Student: The target is bacterial acyl carrier protein: MTDTTVGRVSEVVAHVLELDVRTLDADTRLFGALPELDSLAVLELIAALEDRFGFVFDPDDVSGDAFESIGTLAALVDSRL

The starting minibinder is: SNFSKKEAEEIVARGLDAFFEVPAAKGTPAAKEFLRAILEYVHGSPTSPEALQRLANAALSFLPEAKRLKAEEEARNGQ

A model of the two together, with the target as the first chain:
């Protein structure tokens, strides 16, 4: 199930940043590794993930480590499904 | 008082840079309040000047803590 979530998160990231999804995988770091992911794009990505997966991020459950890579972001998404 | 839209966005960007670059800062109360402000901004009306100002102010409160913790971390890990 986590592998499916990695793929779905990768699709969201690729859509928001207008990237080729084939260049993304679980080890892809988000901040500092994708020049298209500036600070405000992080905000758009959060909104897109909430829309795609049908849930709302909870500030008390989210840490900055969750946004380190696609894999860590997918794990957070799995924990909220 | 209020920042221009461009200034507020720049302040928020600097807060996010610090948030991801300073591991020790991520678990602090200031980091949690900044993350809360981020989520409130995303959940509310992101075109609202008031919401952007609140987010920028949260970033401004976080940045000195991140800078201090980065300096402490470097001193502890220095030569």
């Amino acid at each position: 199930m986590t592998d499916t979530t990695v793929g779905r998160v990768s699709e969201v990231v690729a859509h928001v940043l207008e990237l080729d999804v084939r260049t993304l995988d679980a080890d892809t770091r988000l901040f500092g590794a994708l020049p298209e992911l500036d600070s405000l794009a992080v905000l758009e990505l959060i909104a897109a993930l909430e829309d795609r997966f049908g849930f709302v991020f909870d500030p008390d459950d989210v840490s900055g480590d969750a946004f380190e890579s696609i894999g860590t972001l997918a794990a957070l998404v799995d924990s909220r499904l | 008082s209020n920042f221009s839209k461009k200034e507020a966005e720049e302040i928020v960007a600097r807060g996010l840079d610090a948030f991801f670059e300073v591991p020790a800062a991520k678990g602090t109360p200031a980091a949690k309040e900044f993350l809360r402000a981020i989520l409130e901004y995303v959940h509310g009306s992101p075109t609202s000047p008031e919401a952007l100002q609140r987010l920028a102010n949260a970033a401004l409160s976080f940045l000195p803590e991140a800078k201090r913790l980065k300096a402490e971390e470097e001193a502890r890990n220095g030569q």

Tutor: All structures and binding outcomes here are predictions, with no measurements behind them.

Student: What happens with K26E, in a loop of the binder?

Tutor: It is predicted to bind better and becomes the parent, the design on which further mutations are made. K26 rests against target G64, whereas E26 lies against target S63 and hydrogen-bonds to the G64 backbone. That bond may help anchor the loop, though other contacts shift too: binder V12 reaches target L40, and binder R36 loses its salt bridge to target D60.

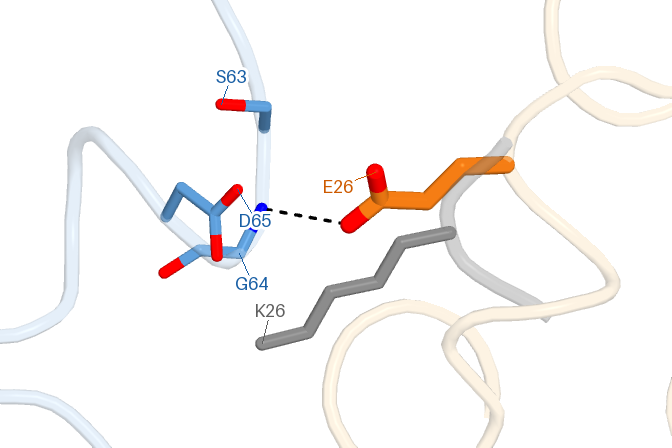
K26E near target S63, G64 and D65, with the old side chain gray, the new one orange and target residues blue. Here and below, any dashes link polar atoms that lie close in one sampled model; the description keeps to bonds found in a majority of the models.

Student: What about E26D together with H43R, in the binder's second helix?

Tutor: Predicted affinity is about the same, so the parent stays. The shorter D26 loses glutamate's contacts and sits near target D65, another negative charge. R43 replaces histidine's hydrogen bond to target E50 with a salt bridge, touches target F55 and hydrogen-bonds to the target's F57 backbone. A loss and a gain may cancel, but neither mutation is tested alone.

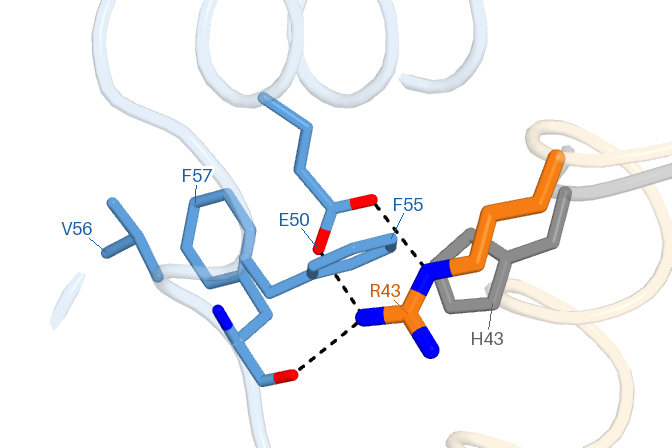
H43R with target E50, F55, V56 and F57.

Student: And H43Y by itself?

Tutor: The calculation disfavors it. Tyrosine leans on target V56 but gives up the hydrogen bond to target E50. This suggests that a polar partner for that carboxylate is worth more than the added nonpolar contact.

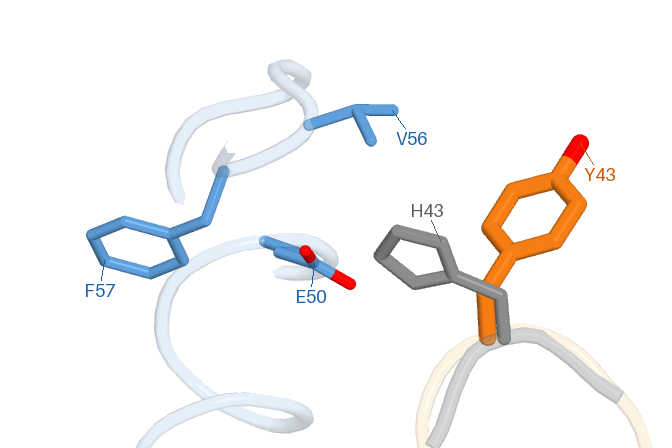
H43Y beside target E50, V56 and F57.

Student: How does F19M fare, in the first helix?

Tutor: Predicted affinity decreases. The F19 ring lies against target V62 and S63, while methionine finds no stable contact. Binder F20 also loses touch with target F67, so the rigid ring may both cover the target and support its neighbor.

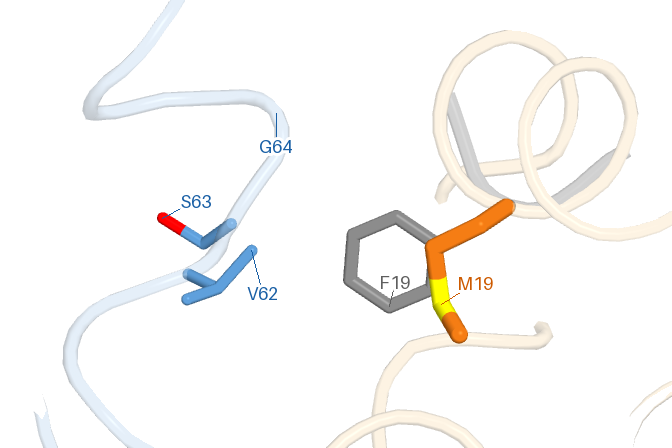
F19M near target V62, S63 and G64.

Student: What if F19I is combined with L16F, a helical turn away?

Tutor: That candidate is predicted to bind far worse. F16 keeps leucine's contacts with target S39 and L43 and adds V42, but I19 loses hold of target V62 and S63. Losing the ring at 19 plausibly hurts, as with methionine, though the bulk at 16 could contribute too.

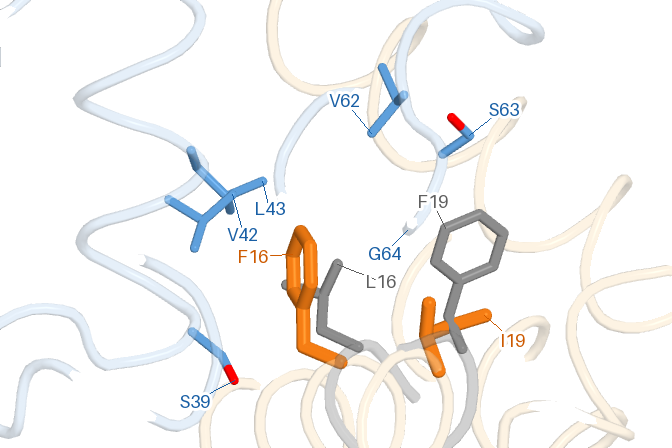
L16F and F19I with target S39, V42, L43, V62 and S63.

Student: What does R36K do in the second helix?

Tutor: The model has no real preference, and R36 stays. Arginine only grazes target P59, while lysine settles against it. Both are long and positively charged, and the closer contact apparently adds little.

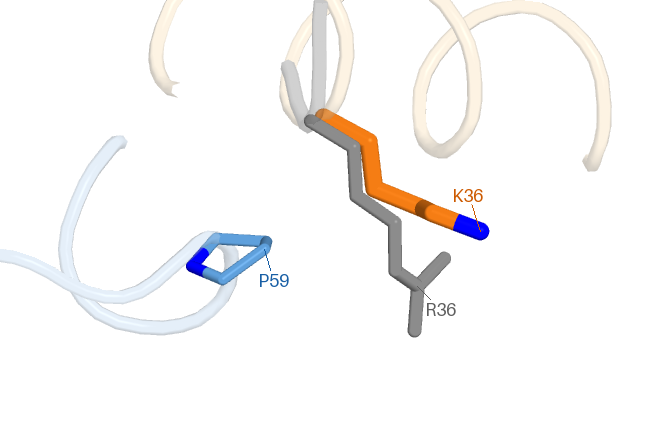
R36K next to target P59.

Student: Back in the loop, what about E26L?

Tutor: It is less likely to bind, by the model. Leucine touches target G64, but its side chain cannot hydrogen-bond to the backbone there. Several other contacts disappear, including binder F19 against target S63. A nonpolar group seems a poor match for this exposed stretch of backbone.

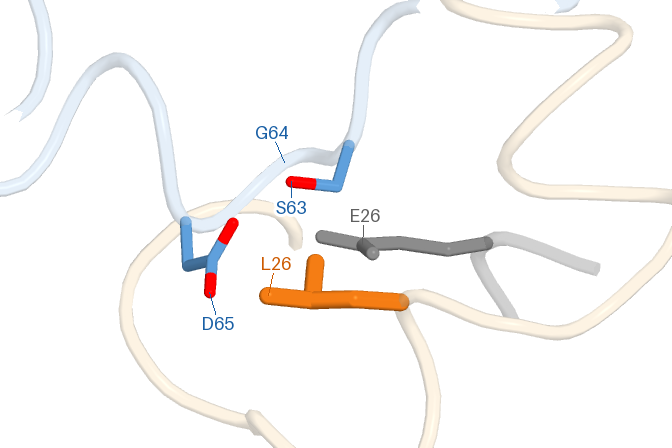
E26L near target S63, G64 and D65.

Student: And E26Q?

Tutor: This is also predicted to bind worse, so E26 remains. Glutamine preserves the hydrogen bond to the target's G64 backbone, but lacks the charge and the contact with target S63. The bond alone therefore seems insufficient; a carboxylate may accept it more strongly or fit the site better.

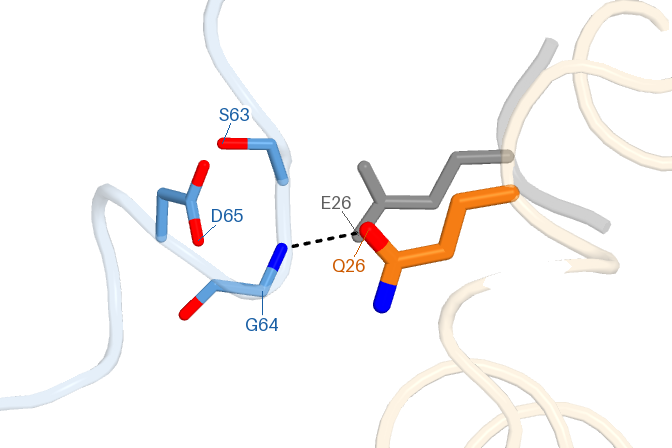
E26Q alongside target S63, G64 and D65.

Student: How do F19W and R36F do together?

Tutor: The pair is disfavored by the calculation. F36 sits against target P59, but W19, despite its size, only skims target V62, S63 and G64. A poorer fit at 19 would agree with the other replacements there, although this candidate cannot separate the two effects.

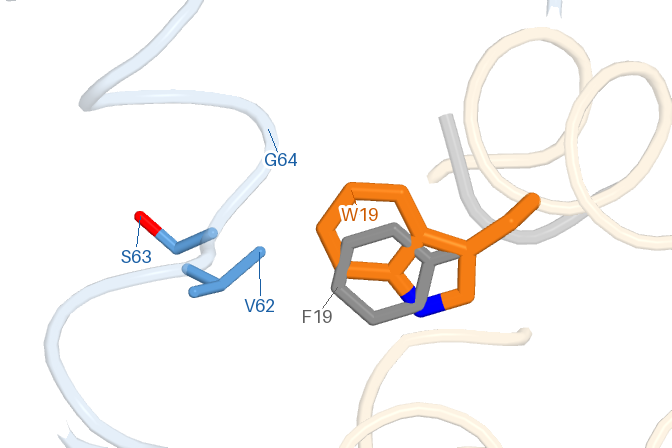
F19W with target V62, S63 and G64.

Student: What about T47R, in the loop after the second helix?

Tutor: Predicted affinity increases, and this becomes the parent, with E26 retained. Threonine has no lasting contact with the target, whereas arginine forms a salt bridge with target E44. Its length and positive charge probably let it use an acidic group that threonine cannot reach.

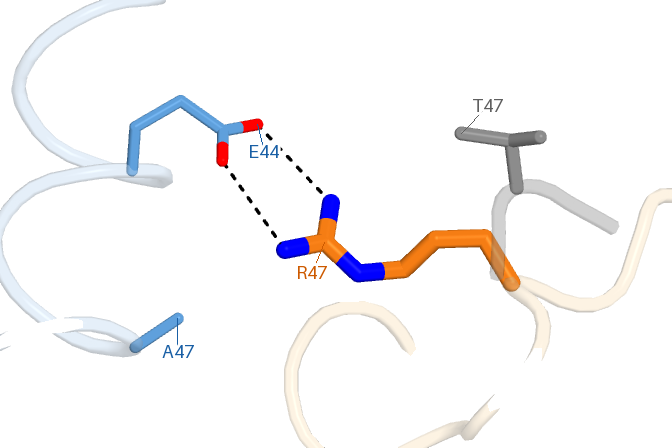
T47R near target E44 and A47.

Student: What comes of L16I, in the first helix?

Tutor: The calculation favors it, so I16 joins the parent. Isoleucine keeps the contacts with target S39 and L43 and adds target V42. Branching closer to the backbone may fill this spot more snugly at the same size. Phenylalanine also reaches V42, but its pairing with F19I obscures its own effect.

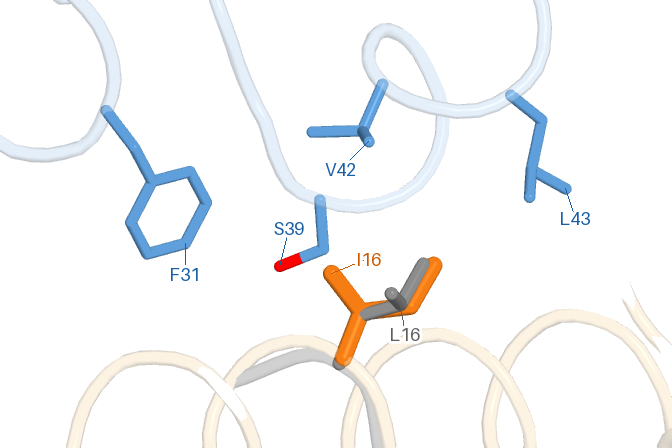
L16I among target F31, S39, V42 and L43.

Student: And E9V, earlier in that helix?

Tutor: It is predicted to bind worse. Either side chain touches target L40, but with valine, binder V12 loses its own contact with L40. That loss may explain why a more hydrophobic residue does not help, even facing a leucine.

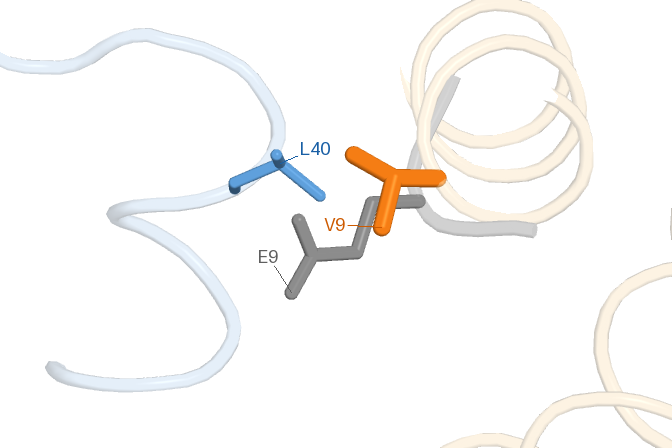
E9V beside target L40.

Student: What happens with F20R in the first helix and I38K in the second?

Tutor: By the model, this candidate is far less likely to bind. In the parent, F20 nestles against target F31, V42, G64 and F67, and I38 meets target L43. The variant cannot be placed reliably on the target, so its contacts are unknown. Burying charges against these largely nonpolar surfaces is probably costly, but either mutation or both could be responsible.

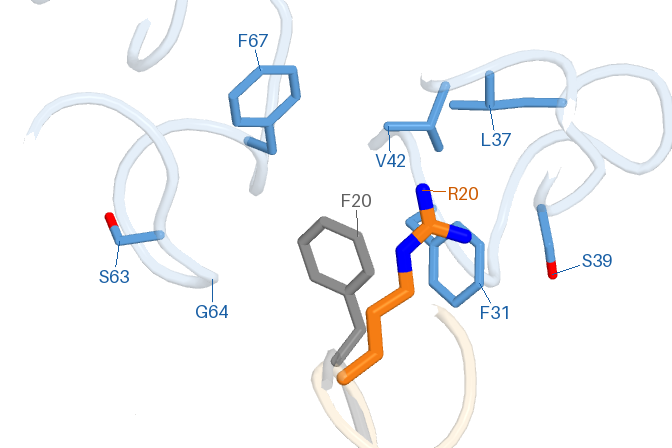
F20R, overlaid on the parent's pose, with target F31, V42, G64 and F67.

Student: How about L39Y, in the second helix?

Tutor: Predicted affinity decreases sharply. L39 fits against target F57, D58 and P59. Tyrosine trades D58 for target V56, and binder L35 loses target P59. New contacts appear elsewhere, such as binder V42 with target A47, so the contacts alone do not explain so large a drop. The bigger, polar-tipped ring may disturb how the helix sits.

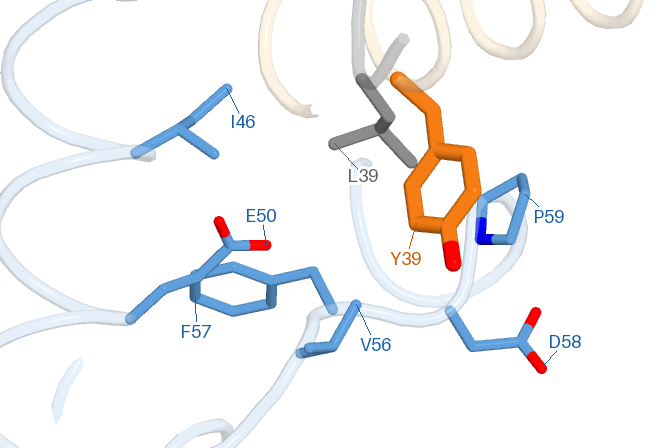
L39Y with target V56, F57, D58 and P59.

Student: What about L35I with I38L, in the same helix?

Tutor: The pair is predicted to bind better, and both enter the parent. Their partners are unchanged: target P59 and V62 for position 35, and target L43 for 38. Nearby, binder L39 gains target I46 and V62, and binder V42 gains target A47, although binder K32 loses a salt bridge to target D60. Together, the altered branch points may seat the helix more closely.

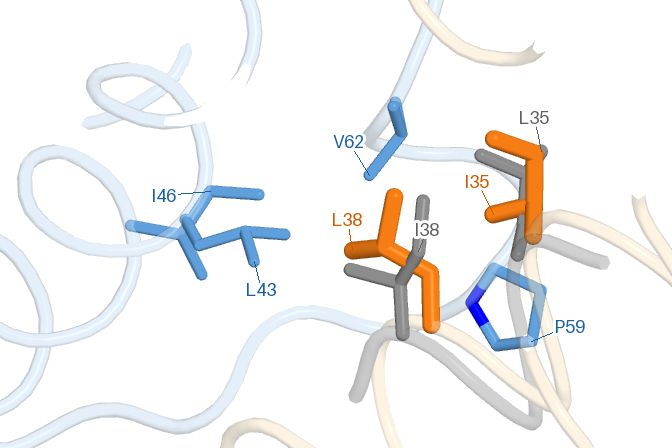
L35I and I38L with target L43, I46, P59 and V62.

Student: What does F20Y do?

Tutor: It is strongly disfavored by the calculation. Tyrosine still meets target F31 and F67 but loses G64, and binder F19 loses target V62. Since the only addition is a hydroxyl, the site probably lacks room or a hydrogen-bond partner for it.

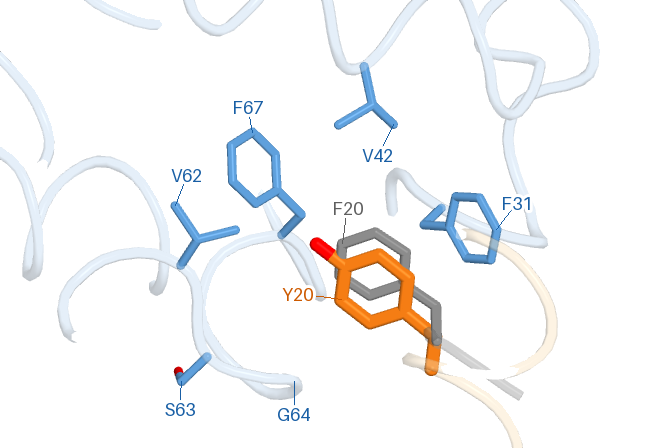
F20Y among target F31, V62, G64 and F67.

Student: And I35G?

Tutor: Predicted affinity decreases. Without a side chain, glycine gives up the contacts with target P59 and V62, and binder L39 slips away from target I46. Glycine's flexibility may also weaken the helix.

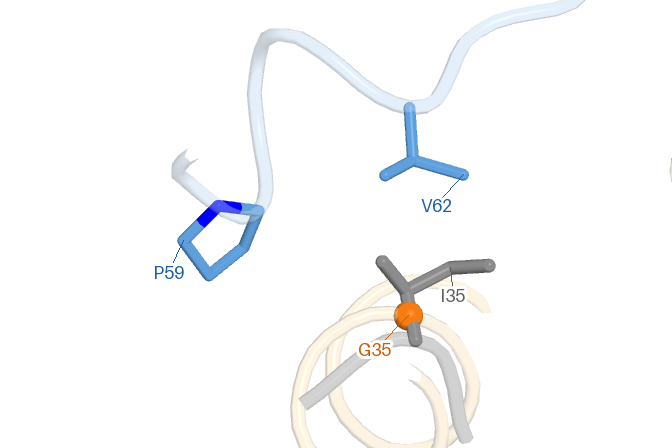
I35G near target P59 and V62.

Student: How does D17L fare, in the first helix?

Tutor: It is predicted to bind about as well as the parent, which keeps D17. Aspartate hydrogen-bonds to target S39, while leucine instead touches target F31, and binder E9 loses target L40. The new nonpolar contact may roughly repay those losses.

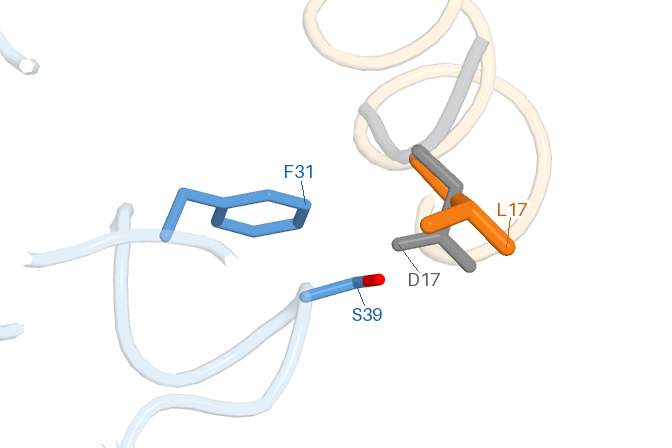
D17L with target F31 and S39.

Student: Which design ranks best overall?

Tutor: The one carrying L16I, K26E, L35I, I38L and T47R. It is predicted to bind far better than the start, with a confidently modelled interface. Its sequence is: SNFSKKEAEEIVARGIDAFFEVPAAEGTPAAKEFIRALLEYVHGSPRSPEALQRLANAALSFLPEAKRLKAEEEARNGQ

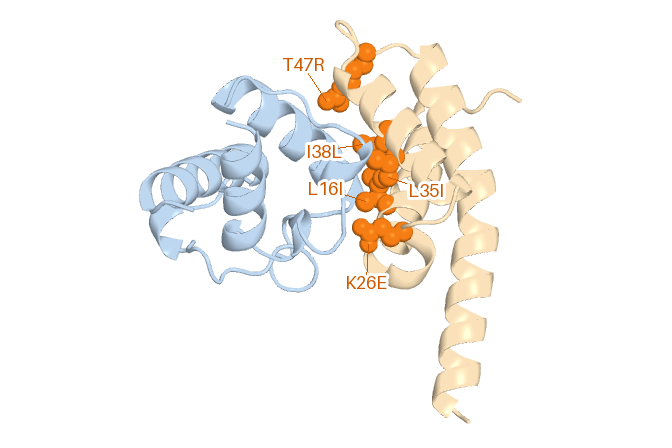
The final complex, with the target pale blue, the binder pale orange and side chains that differ from the start as orange spheres.

Student: So what does this target want from a binder?

Tutor: The predictions favor a closely fitted hydrophobic core. On the binder's first helix, that means I16 against target V42 and L43, F19 against target V62 and S63, and F20 against target F31 and F67. On the second, they favor branched aliphatic side chains: I35 on target P59 and V62, L38 on target L43, and L39 between target I46 and the stretch from F57 to V62.

Around that core, they favor specific polar partners: binder E26 for the target's G64 backbone, a hydrogen-bond donor such as H43 for target E50, and R47 for target E44. Binder positions 17 and 36 appear more tolerant, while position 9 does better with glutamate than valine.

The calculations argue against putting charges or hydroxyls into the core, replacing either phenylalanine, enlarging L39 or stripping the side chain from position 35. Within the core, they reward changes of shape that preserve size and hydrophobicity.